Shaping a minibinder for a CRISPR-associated protein

An arginine set in a loop of glycines and serines is the landmark of this site on a CRISPR-associated protein from Methanosarcinales. The site also takes in strands and helices bearing both charged and nonpolar side chains. The binder is a helical protein of 66 residues. All structures and outcomes here, binding included, are computed predictions, and none comes from an experiment.

Target sequence: MVKYESYKVTIEFTRRVVGALPKNPDVIDAWAQARAKKNNRTEEEAREIAEKIKEEVQADVVEKSWVCFKSDDTGLYLEDRNIKAMLRECATTLGTFRGTGSVAKRQTFQHGLFVEPERIYFMRDGKPITEPDGQQERAIHVMTAMGPRDSLKREDYIDLPASIEFRIDVVVQTDRKQAFITEDILREWFDLGQRIGLGGSRSQQFGKFKVVSFEKV

Starting binder: DYIDAIAQEIYDNKQWYADPDGIVLYIATVRQFYGEEAAEAFAAAVDDDGDITFDELRDYLRKAFQ

Computed backbone of the complex, before any changes:
């Protein structure tokens, strides 16, 4: 018998959150084609996904170095997989999967941890945030054949206050085996996650957060 | 150190690209923002889910930029 535990998690950001989705349409097109091939989807399906993303990010062929947030008619969002990725980074940093292969780690996050909903909207004063609060430019380093040089990266940001809320369902036991992810492990991952952060450019102190509610439901 | 800075930028942003399809997009993004050699090093270093430590990524970039 498979046993689940579910947690409702509310996060308040303590630092500005920065987007990371490129606005360059050529990059989006290359991605959509690669994804369609890998997932056995038709070219039409790939084109539809690429055009949807280009509309969502307001793709700009002139502005190669601009990154943004995913958005829809409701607002700016991150996805269930972004929460999983943050947790997987925490697990890797803590050495939680020490002694197990990368395949076992992937299967654990694919089959033992589920985040809902798929789209997790950034909220302010009880309402979805619908537009970034502004853009910032940062110098970045590029390595070329002529050696290192500086370039500029433009980043959409969400300022404070901002929060997200989501549910995590964790498989804690199967018929023959205790599942790897326990409540204590999950809480440890979120504790580190507060310092690692969500979003882009996290070593620049962006995207840090505080877990303000972690309720078993 | 330029190599450490490039490694940190790539590492910071990979979280957005958390599946095999996303990694393809991120390799293309790294190429656009940080250059071809950085993209080749990242592509060689990362698995399909984007799992890599900062130290591993930095070591791949140092080898690529020799």
């Amino acid at each position: 018998m498979v046993k689940y535990e579910s947690y409702k998690v509310t996060i308040e950001f303590t630092r500005r959150v920065v987007g990371a989705l490129p606005k360059n349409p050529d990059v989006i097109d290359a991605w959509a084609q690669a994804r369609a091939k890998k997932n056995n989807r038709t070219e039409e399906e790939a084109r539809e996904i690429a055009e949807k993303i280009k509309e969502e990010v307001q793709a700009d062929v002139v502005e190669k170095s601009w990154v943004c947030f995913k958005s829809d008619d409701t607002g700016l969002y991150l996805e269930d997989r972004n929460i999983k990725a943050m947790l997987r980074e925490c697990a890797t940093t803590l050495g939680t999967f020490r002694g197990t292969g990368s395949v076992a780690k992937r299967q654990t996050f694919q089959h033992g941890l589920f985040v809902e909903p798929e789209r997790i909207y950034f909220m302010r004063d009880g309402k979805p945030i619908t537009e970034p609060d502004g853009q910032q430019e940062r110098a970045i380093h590029v390595m070329t054949a002529m050696g290192p040089r500086d370039s500029l990266k433009r980043e959409d940001y969400i300022d404070l206050p901002a929060s997200i809320e989501f549910r995590i369902d964790v498989v804690v036991q199967t018929d023959r085996k205790q599942a790897f992810i326990t409540e204590d492990i999950l809480r440890e991952w979120f504790d580190l996650g507060q310092r690692i952060g969500l979003g882009g450019s996290r070593s620049q102190q962006f995207g840090k957060f505080k877990v303000v509610s972690f309720e078993k439901v | 150190d330029y190599i450490d800075a490039i490694a940190q930028e790539i590492y910071d942003n990979k979280q957005w690209y958390a599946d095999p399809d996303g990694i393809v997009l991120y390799i293309a993004t790294v190429r656009q923002f940080y250059g071809e050699e950085a993209a080749e090093a990242f592509a060689a270093a990362v698995d399909d889910d984007g799992d890599i430590t900062f130290d591993e990524l930095r070591d791949y970039l140092r080898k690529a930029f020799q």

At the start, the binder's first helix runs past the target's His141 and the loop around Arg202, while its second helix meets the target's Pro22, Trp31 and Val67. Each step makes one or more changes to the binder and is compared with the baseline, the best design up to that point.

1. What happens with Q15K/A18V, at the end of the first helix and in the loop after it? Result: The modelled interface deteriorates, and the baseline stays. Binder Gln15 lies against the target's Ala85, Met86 and Arg202 and hydrogen-bonds to the backbone of Gly197 and Gly199. Lysine gives up those bonds and brings a positive charge close to Arg202, while binder Tyr11 loses its hold on the target's Glu89 and Arg202. Binder Val18 rests on the target's Arg81 and Ala85, which alanine only grazes. Charge repulsion is a plausible cost, but this step cannot separate the two changes.

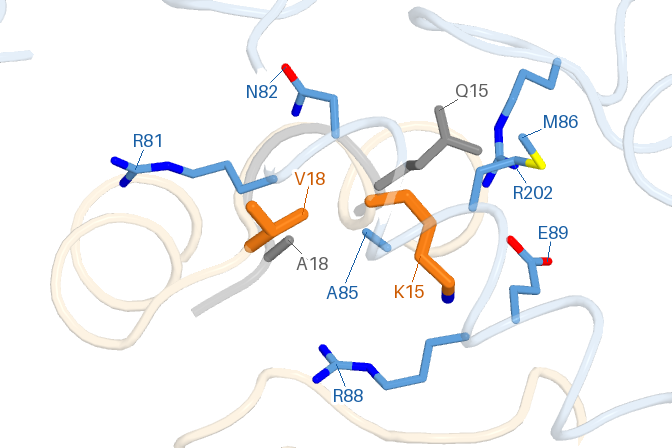
Q15K/A18V near the target's Arg81, Ala85, Glu89 and Arg202, with old side chains in gray, new ones in orange and target residues in blue. Here and below, any dashes link polar atoms that lie close in one sampled model; the text follows the consensus of the predictions, so the two can differ.

2. How does L25W, a larger side chain in the second helix, fare? Result: The modelled interface is about level, so leucine stays. Binder Leu25 touches the target's Pro22 and Trp31. Tryptophan keeps Trp31 and trades Pro22 for Ile53, and binder Tyr17 also leaves Pro22. One set of nonpolar contacts seems to be worth about as much as the other.

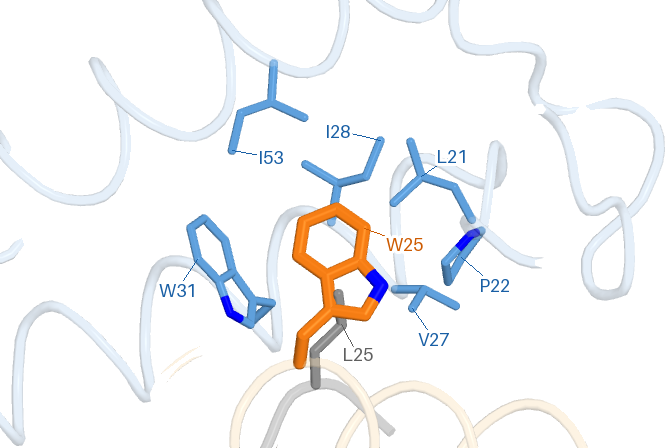
L25W beside the target's Pro22, Trp31 and Ile53.

3. What does Y34V do at the end of the second helix? Result: It is expected to make little difference, and the baseline is kept. Binder Tyr34 leans on the target's Ile140, hydrogen-bonds to Lys153 and forms a backbone-to-backbone hydrogen bond with Met143. Valine keeps only the backbone bond, which needs no particular side chain, and binder Glu9 picks up the contact with Ile140. The tyrosine ring therefore looks dispensable.

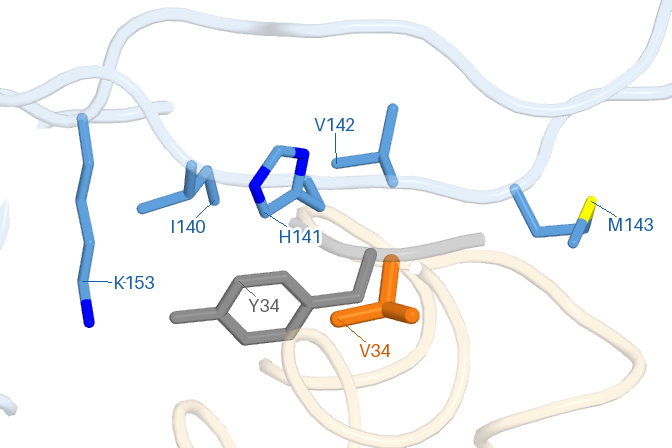
Y34V with the target's Ile140, Met143 and Lys153.

4. What follows from Y2F/Q15Y, at opposite ends of the first helix? Result: The pair is expected to hurt and is dropped. Binder Phe2 keeps tyrosine's contacts with the target's His141 and Pro148 and adds Val142 and Met143. Binder Tyr15 meets the target's Ala85 and Leu198 and bonds through its backbone to Asn82, but glutamine's bonds to Gly197 and Gly199 are gone. Binder Asp19 also comes near the like-charged target Glu79. A bulky ring may suit position 15 poorly, though either change could be responsible.

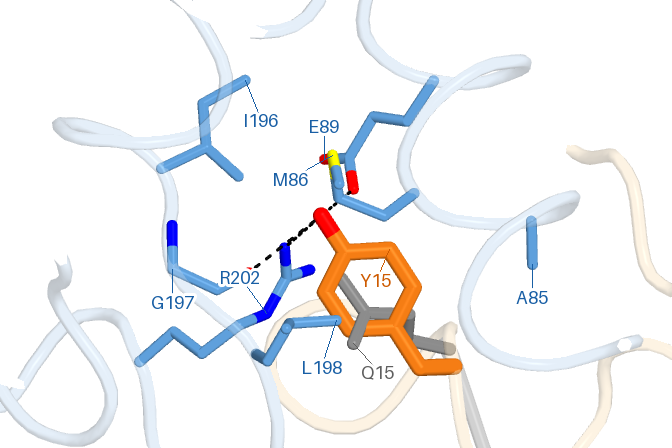
Q15Y among the target's Ala85, Met86, Gly197, Leu198 and Arg202.

5. Does E37H, in the third helix, matter? Result: The modelled interface is essentially unchanged, and glutamate remains. Binder Glu37 only brushes the target's Met143, and histidine has no lasting contact. A position this peripheral probably has little to gain or lose.

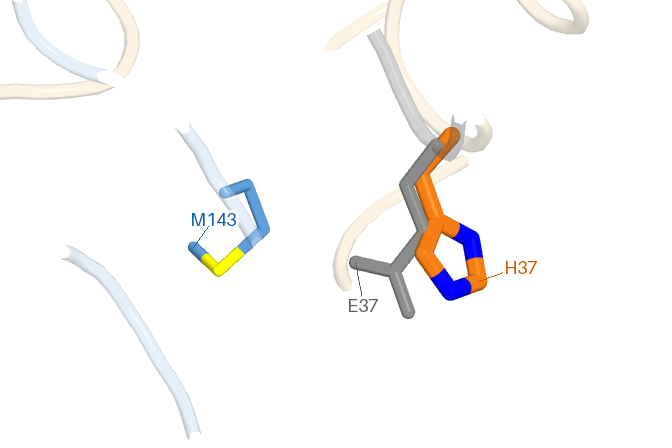
E37H and the target's Met143.

6. What about E9I/D48S, in the first helix and a later loop? Result: The modelled interface deteriorates sharply, and both changes are discarded. The binder can no longer be placed reliably, so there are no new contacts to read. In the baseline, binder Glu9 forms salt bridges with the target's Arg138 and Lys153, which isoleucine cannot do, whereas binder Asp48 has no stable partner on the target. Losing Glu9 is the likelier cause, but an effect of Ser48 on the binder's own fold is not excluded.

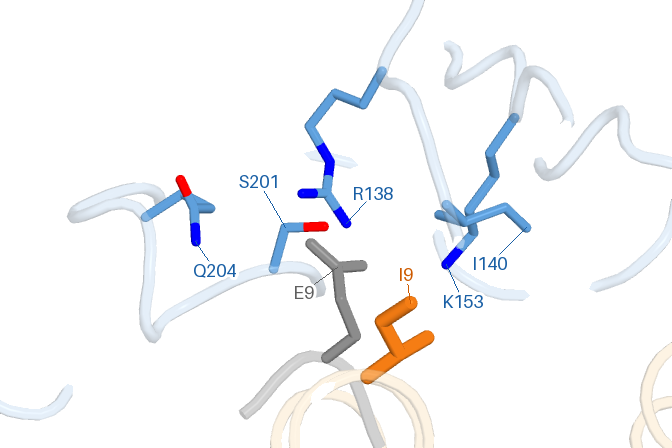
E9I near the target's Arg138, Ile140 and Lys153.

7. How does Y2F/Q15N compare? Result: The modelled interface improves, and this design becomes the baseline. Binder Phe2 adds the target's Met143 to His141 and Pro148. Binder Asn15 gives up glutamine's bonds to the glycines, stays on the target's Ala85 and hydrogen-bonds to Glu89. The backbones of binder residues 15 and 16 bond to the target's Asn82, and binder Lys14 gains a salt bridge with Glu89. This design differs from that of step 4 only at position 15, so asparagine is predicted to beat tyrosine there, perhaps because a short polar side chain lets the helix end settle against Asn82 and Glu89. The share owed to Phe2 is unknown.

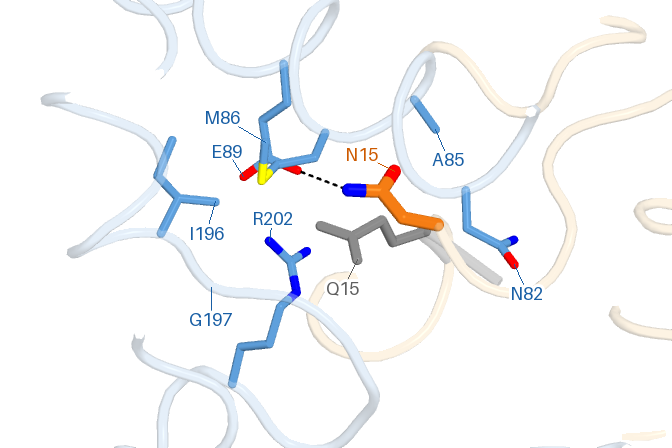
Q15N with the target's Asn82, Ala85, Glu89 and Arg202.

8. What is the effect of W16M, one residue further on? Result: It is expected to help, and Met16 joins the baseline. Binder Trp16 contacts the target's Gly19, Ala20, Phe69, Leu78 and Gly199, with its backbone bonded to Asn82. Methionine retains just Ala20, Leu78 and Gly199. Elsewhere, binder Ala28 reaches the target's Trp31 as binder Thr29 leaves Pro22. The contacts do not readily explain the gain, though a flexible nonpolar chain may fit this recess with less strain than a rigid double ring.

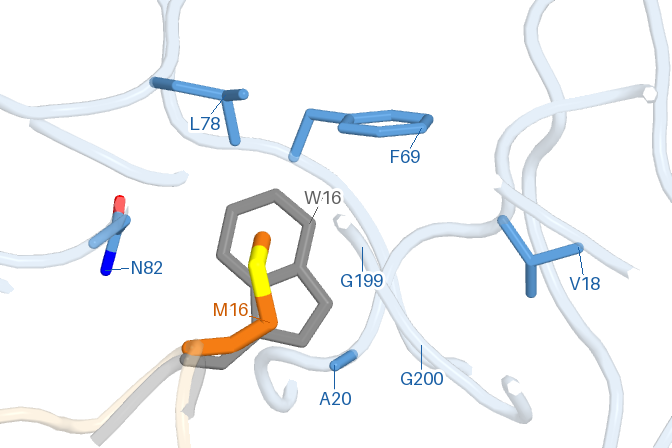
W16M among the target's Ala20, Phe69, Leu78 and Gly199.

9. Where does Y17K/I23M, in the first loop and second helix, lead? Result: The pair is expected to hurt badly and is not kept. Binder Tyr17 covers the target's Ala20, Leu21 and Pro22 and hydrogen-bonds to the backbone of Ala20, whereas lysine touches only Leu21. The salt bridge from binder Lys14 to the target's Glu89 also disappears. Binder position 23 has no persistent target contact with either side chain. Suspicion falls on the lost tyrosine, although Met23 could disturb the binder from within.

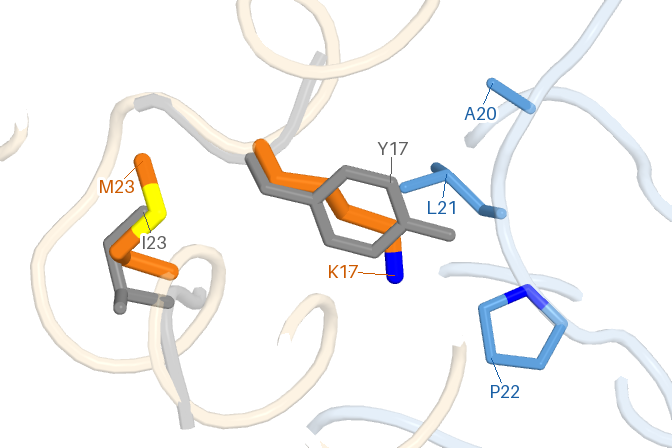
Y17K/I23M, shown with the target's Ala20, Leu21 and Pro22.

10. What comes of Y26I in the second helix? Result: The modelled interface deteriorates, so tyrosine stays. Neither side chain makes lasting contact with the target. Yet binder Tyr17 loses its bond to the target's Ala20, and both it and binder Leu25 leave Pro22. The effect appears indirect: binder Tyr26 may support the arrangement of residues that do touch the target.

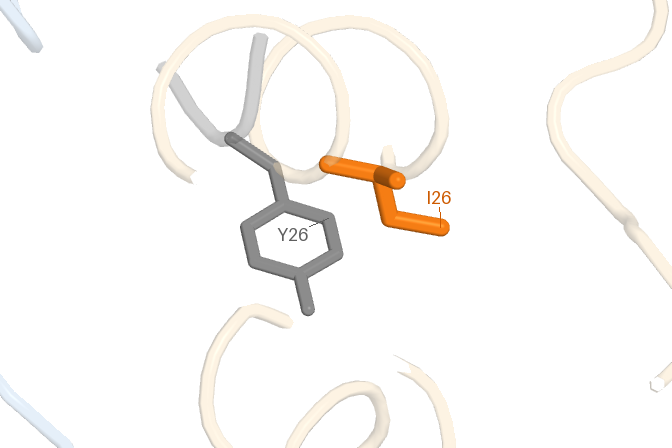
Y26I, with the old binder laid onto the new pose and no target residue near enough to draw.

11. How do the two loop changes G35A/D51P play out? Result: A large deterioration of the modelled interface rules them out of the baseline. Binder Ala35 gains a backbone hydrogen bond with the target's Met143, which glycine merely skims. Binder Pro51 touches the target's Arg88 and Thr92 but forfeits aspartate's salt bridge with Lys105. Binder Phe33 also slips off the target's Val67. The lost charge may matter, but both changes also restrict the backbone, and neither is tested alone.

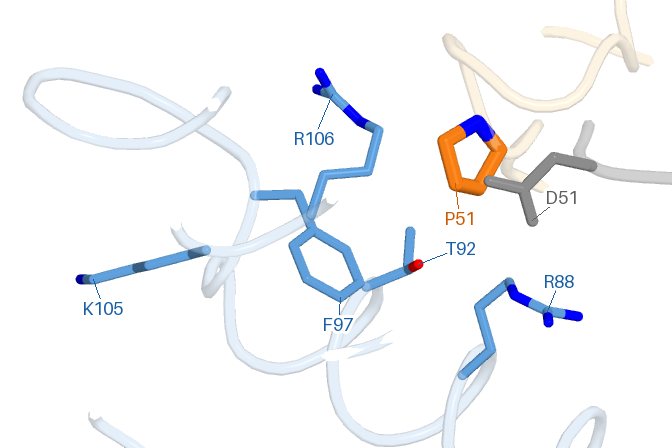
D51P beside the target's Arg88, Thr92 and Lys105.

12. What does the single change Y17L do? Result: Leucine is expected to hurt, and the baseline holds. Like lysine in step 9, binder Leu17 touches only the target's Leu21, losing Ala20, Pro22 and the hydrogen bond. New contacts from binder Met16 to the target's Phe69 and from binder Asp49 to Arg88 do not make up for it. Being nonpolar is apparently not enough, and the site seems to favor tyrosine's broad ring together with its hydrogen bonding.

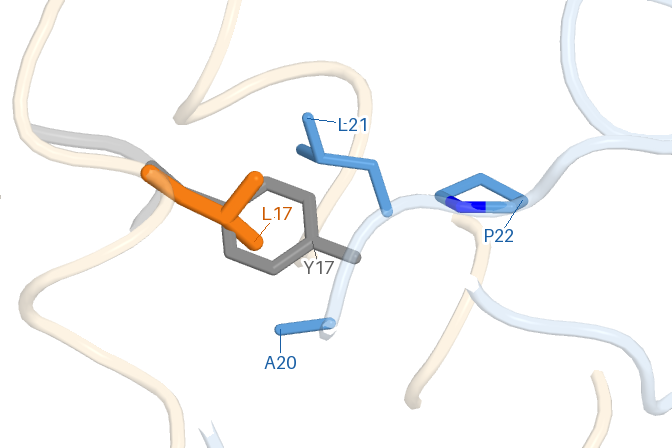
Y17L against the target's Ala20, Leu21 and Pro22.

13. And A18V on its own? Result: The modelled interface deteriorates, and alanine is retained. Binder Ala18 now touches the target's Arg81, and valine adds Ala85 with no contact lost, so the contacts do not explain the outcome. A branched side chain may sit awkwardly in this loop. Valine could thus have contributed in step 1 as well.

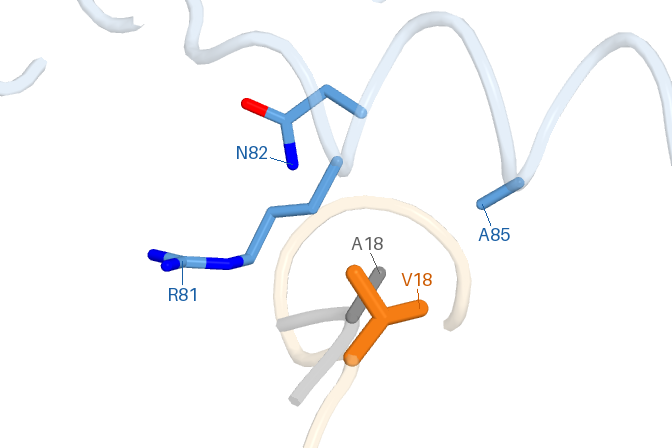
A18V near the target's Arg81, Asn82 and Ala85.

14. What happens with Y11P/F65Y, in the first and last helices? Result: These changes are expected to hurt severely, and neither is carried forward. No dependable bound arrangement emerges. In the baseline, binder Tyr11 lies against the target's Glu89 and bonds through its backbone to Arg202, while binder Phe65 touches Met143. Proline lacks the backbone hydrogen a helix needs, so it probably distorts this stretch, though the added hydroxyl at position 65 cannot be cleared.

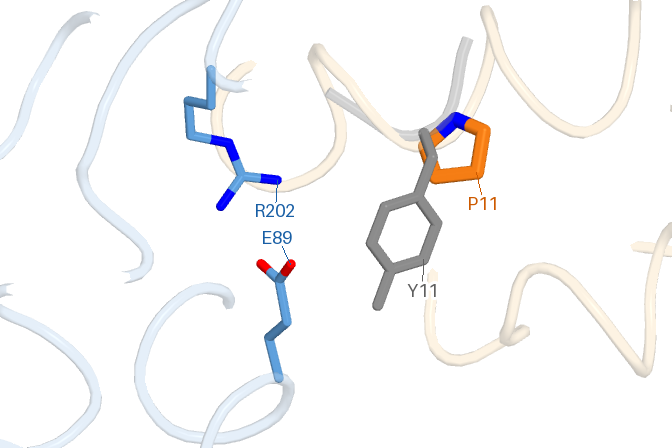
Y11P with the target's Glu89 and Arg202.

15. What does F33W bring to the second helix? Result: The modelled interface improves, and tryptophan enters the baseline. Binder Phe33 contacts the target's Ser65, Val67 and Lys153. Trp33 keeps the last two and forms a backbone-to-backbone hydrogen bond with Met143, while binder Tyr34 moves from the target's Ile140 to His141. The larger ring may seat the helix end better against the target's strand, enough to outweigh the lost salt bridge from binder Asp49 to the target's Arg106 and the new proximity of some like charges.

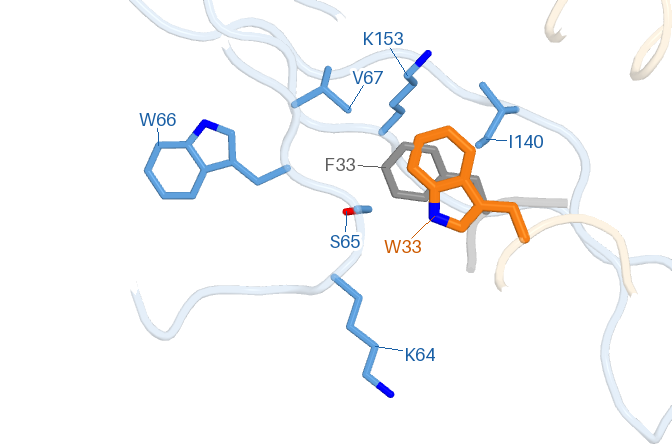
F33W among the target's Ser65, Val67, Ile140 and Lys153.

The best design overall is that of step 15, carrying Y2F/Q15N/W16M/F33W. Its modelled interface is much improved over the start and is predicted with confidence.

Final binder: DFIDAIAQEIYDNKNMYADPDGIVLYIATVRQWYGEEAAEAFAAAVDDDGDITFDELRDYLRKAFQ

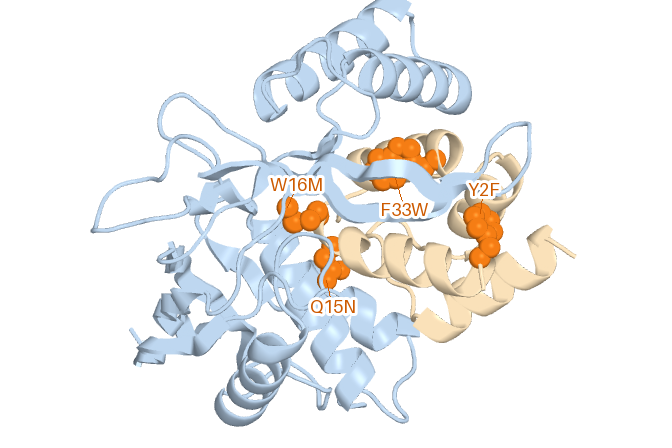
The final complex, with the target in pale blue, the binder in pale orange and the side chains that differ from the start as orange spheres.

What, then, does this target want? The predictions favor an unbroken first helix, with binder Tyr11, Asp12 and Asn13 hydrogen-bonded to the target loop from Ser201 to Ser203. At the helix end they favor short, polar Asn15 by the target's Asn82 and Glu89, flexible, nonpolar Met16 by Leu78, Tyr17 across Ala20 to Pro22, and a small residue at binder position 18.

The favored design also sets aromatic rings against the target's strands, with binder Phe2 by His141 and Trp33 by Val67. Its acidic side chains answer the target's positive charges: binder Glu9 pairs with Arg138 and Lys153, Asp19 with Arg81, Asp21 with Arg35, Asp47 and Asp49 with Arg88, and Asp51 with Lys105. Binder positions 25, 34 and 37 tolerate the replacements tried.

The predictions argue against replacing binder Tyr17, putting valine at 18, or exchanging Tyr26 for isoleucine even though it stays clear of the target. On the less certain evidence of paired changes, they also disfavor lysine or tyrosine at 15, proline at 11, and removing the negative charge at 9 or 51.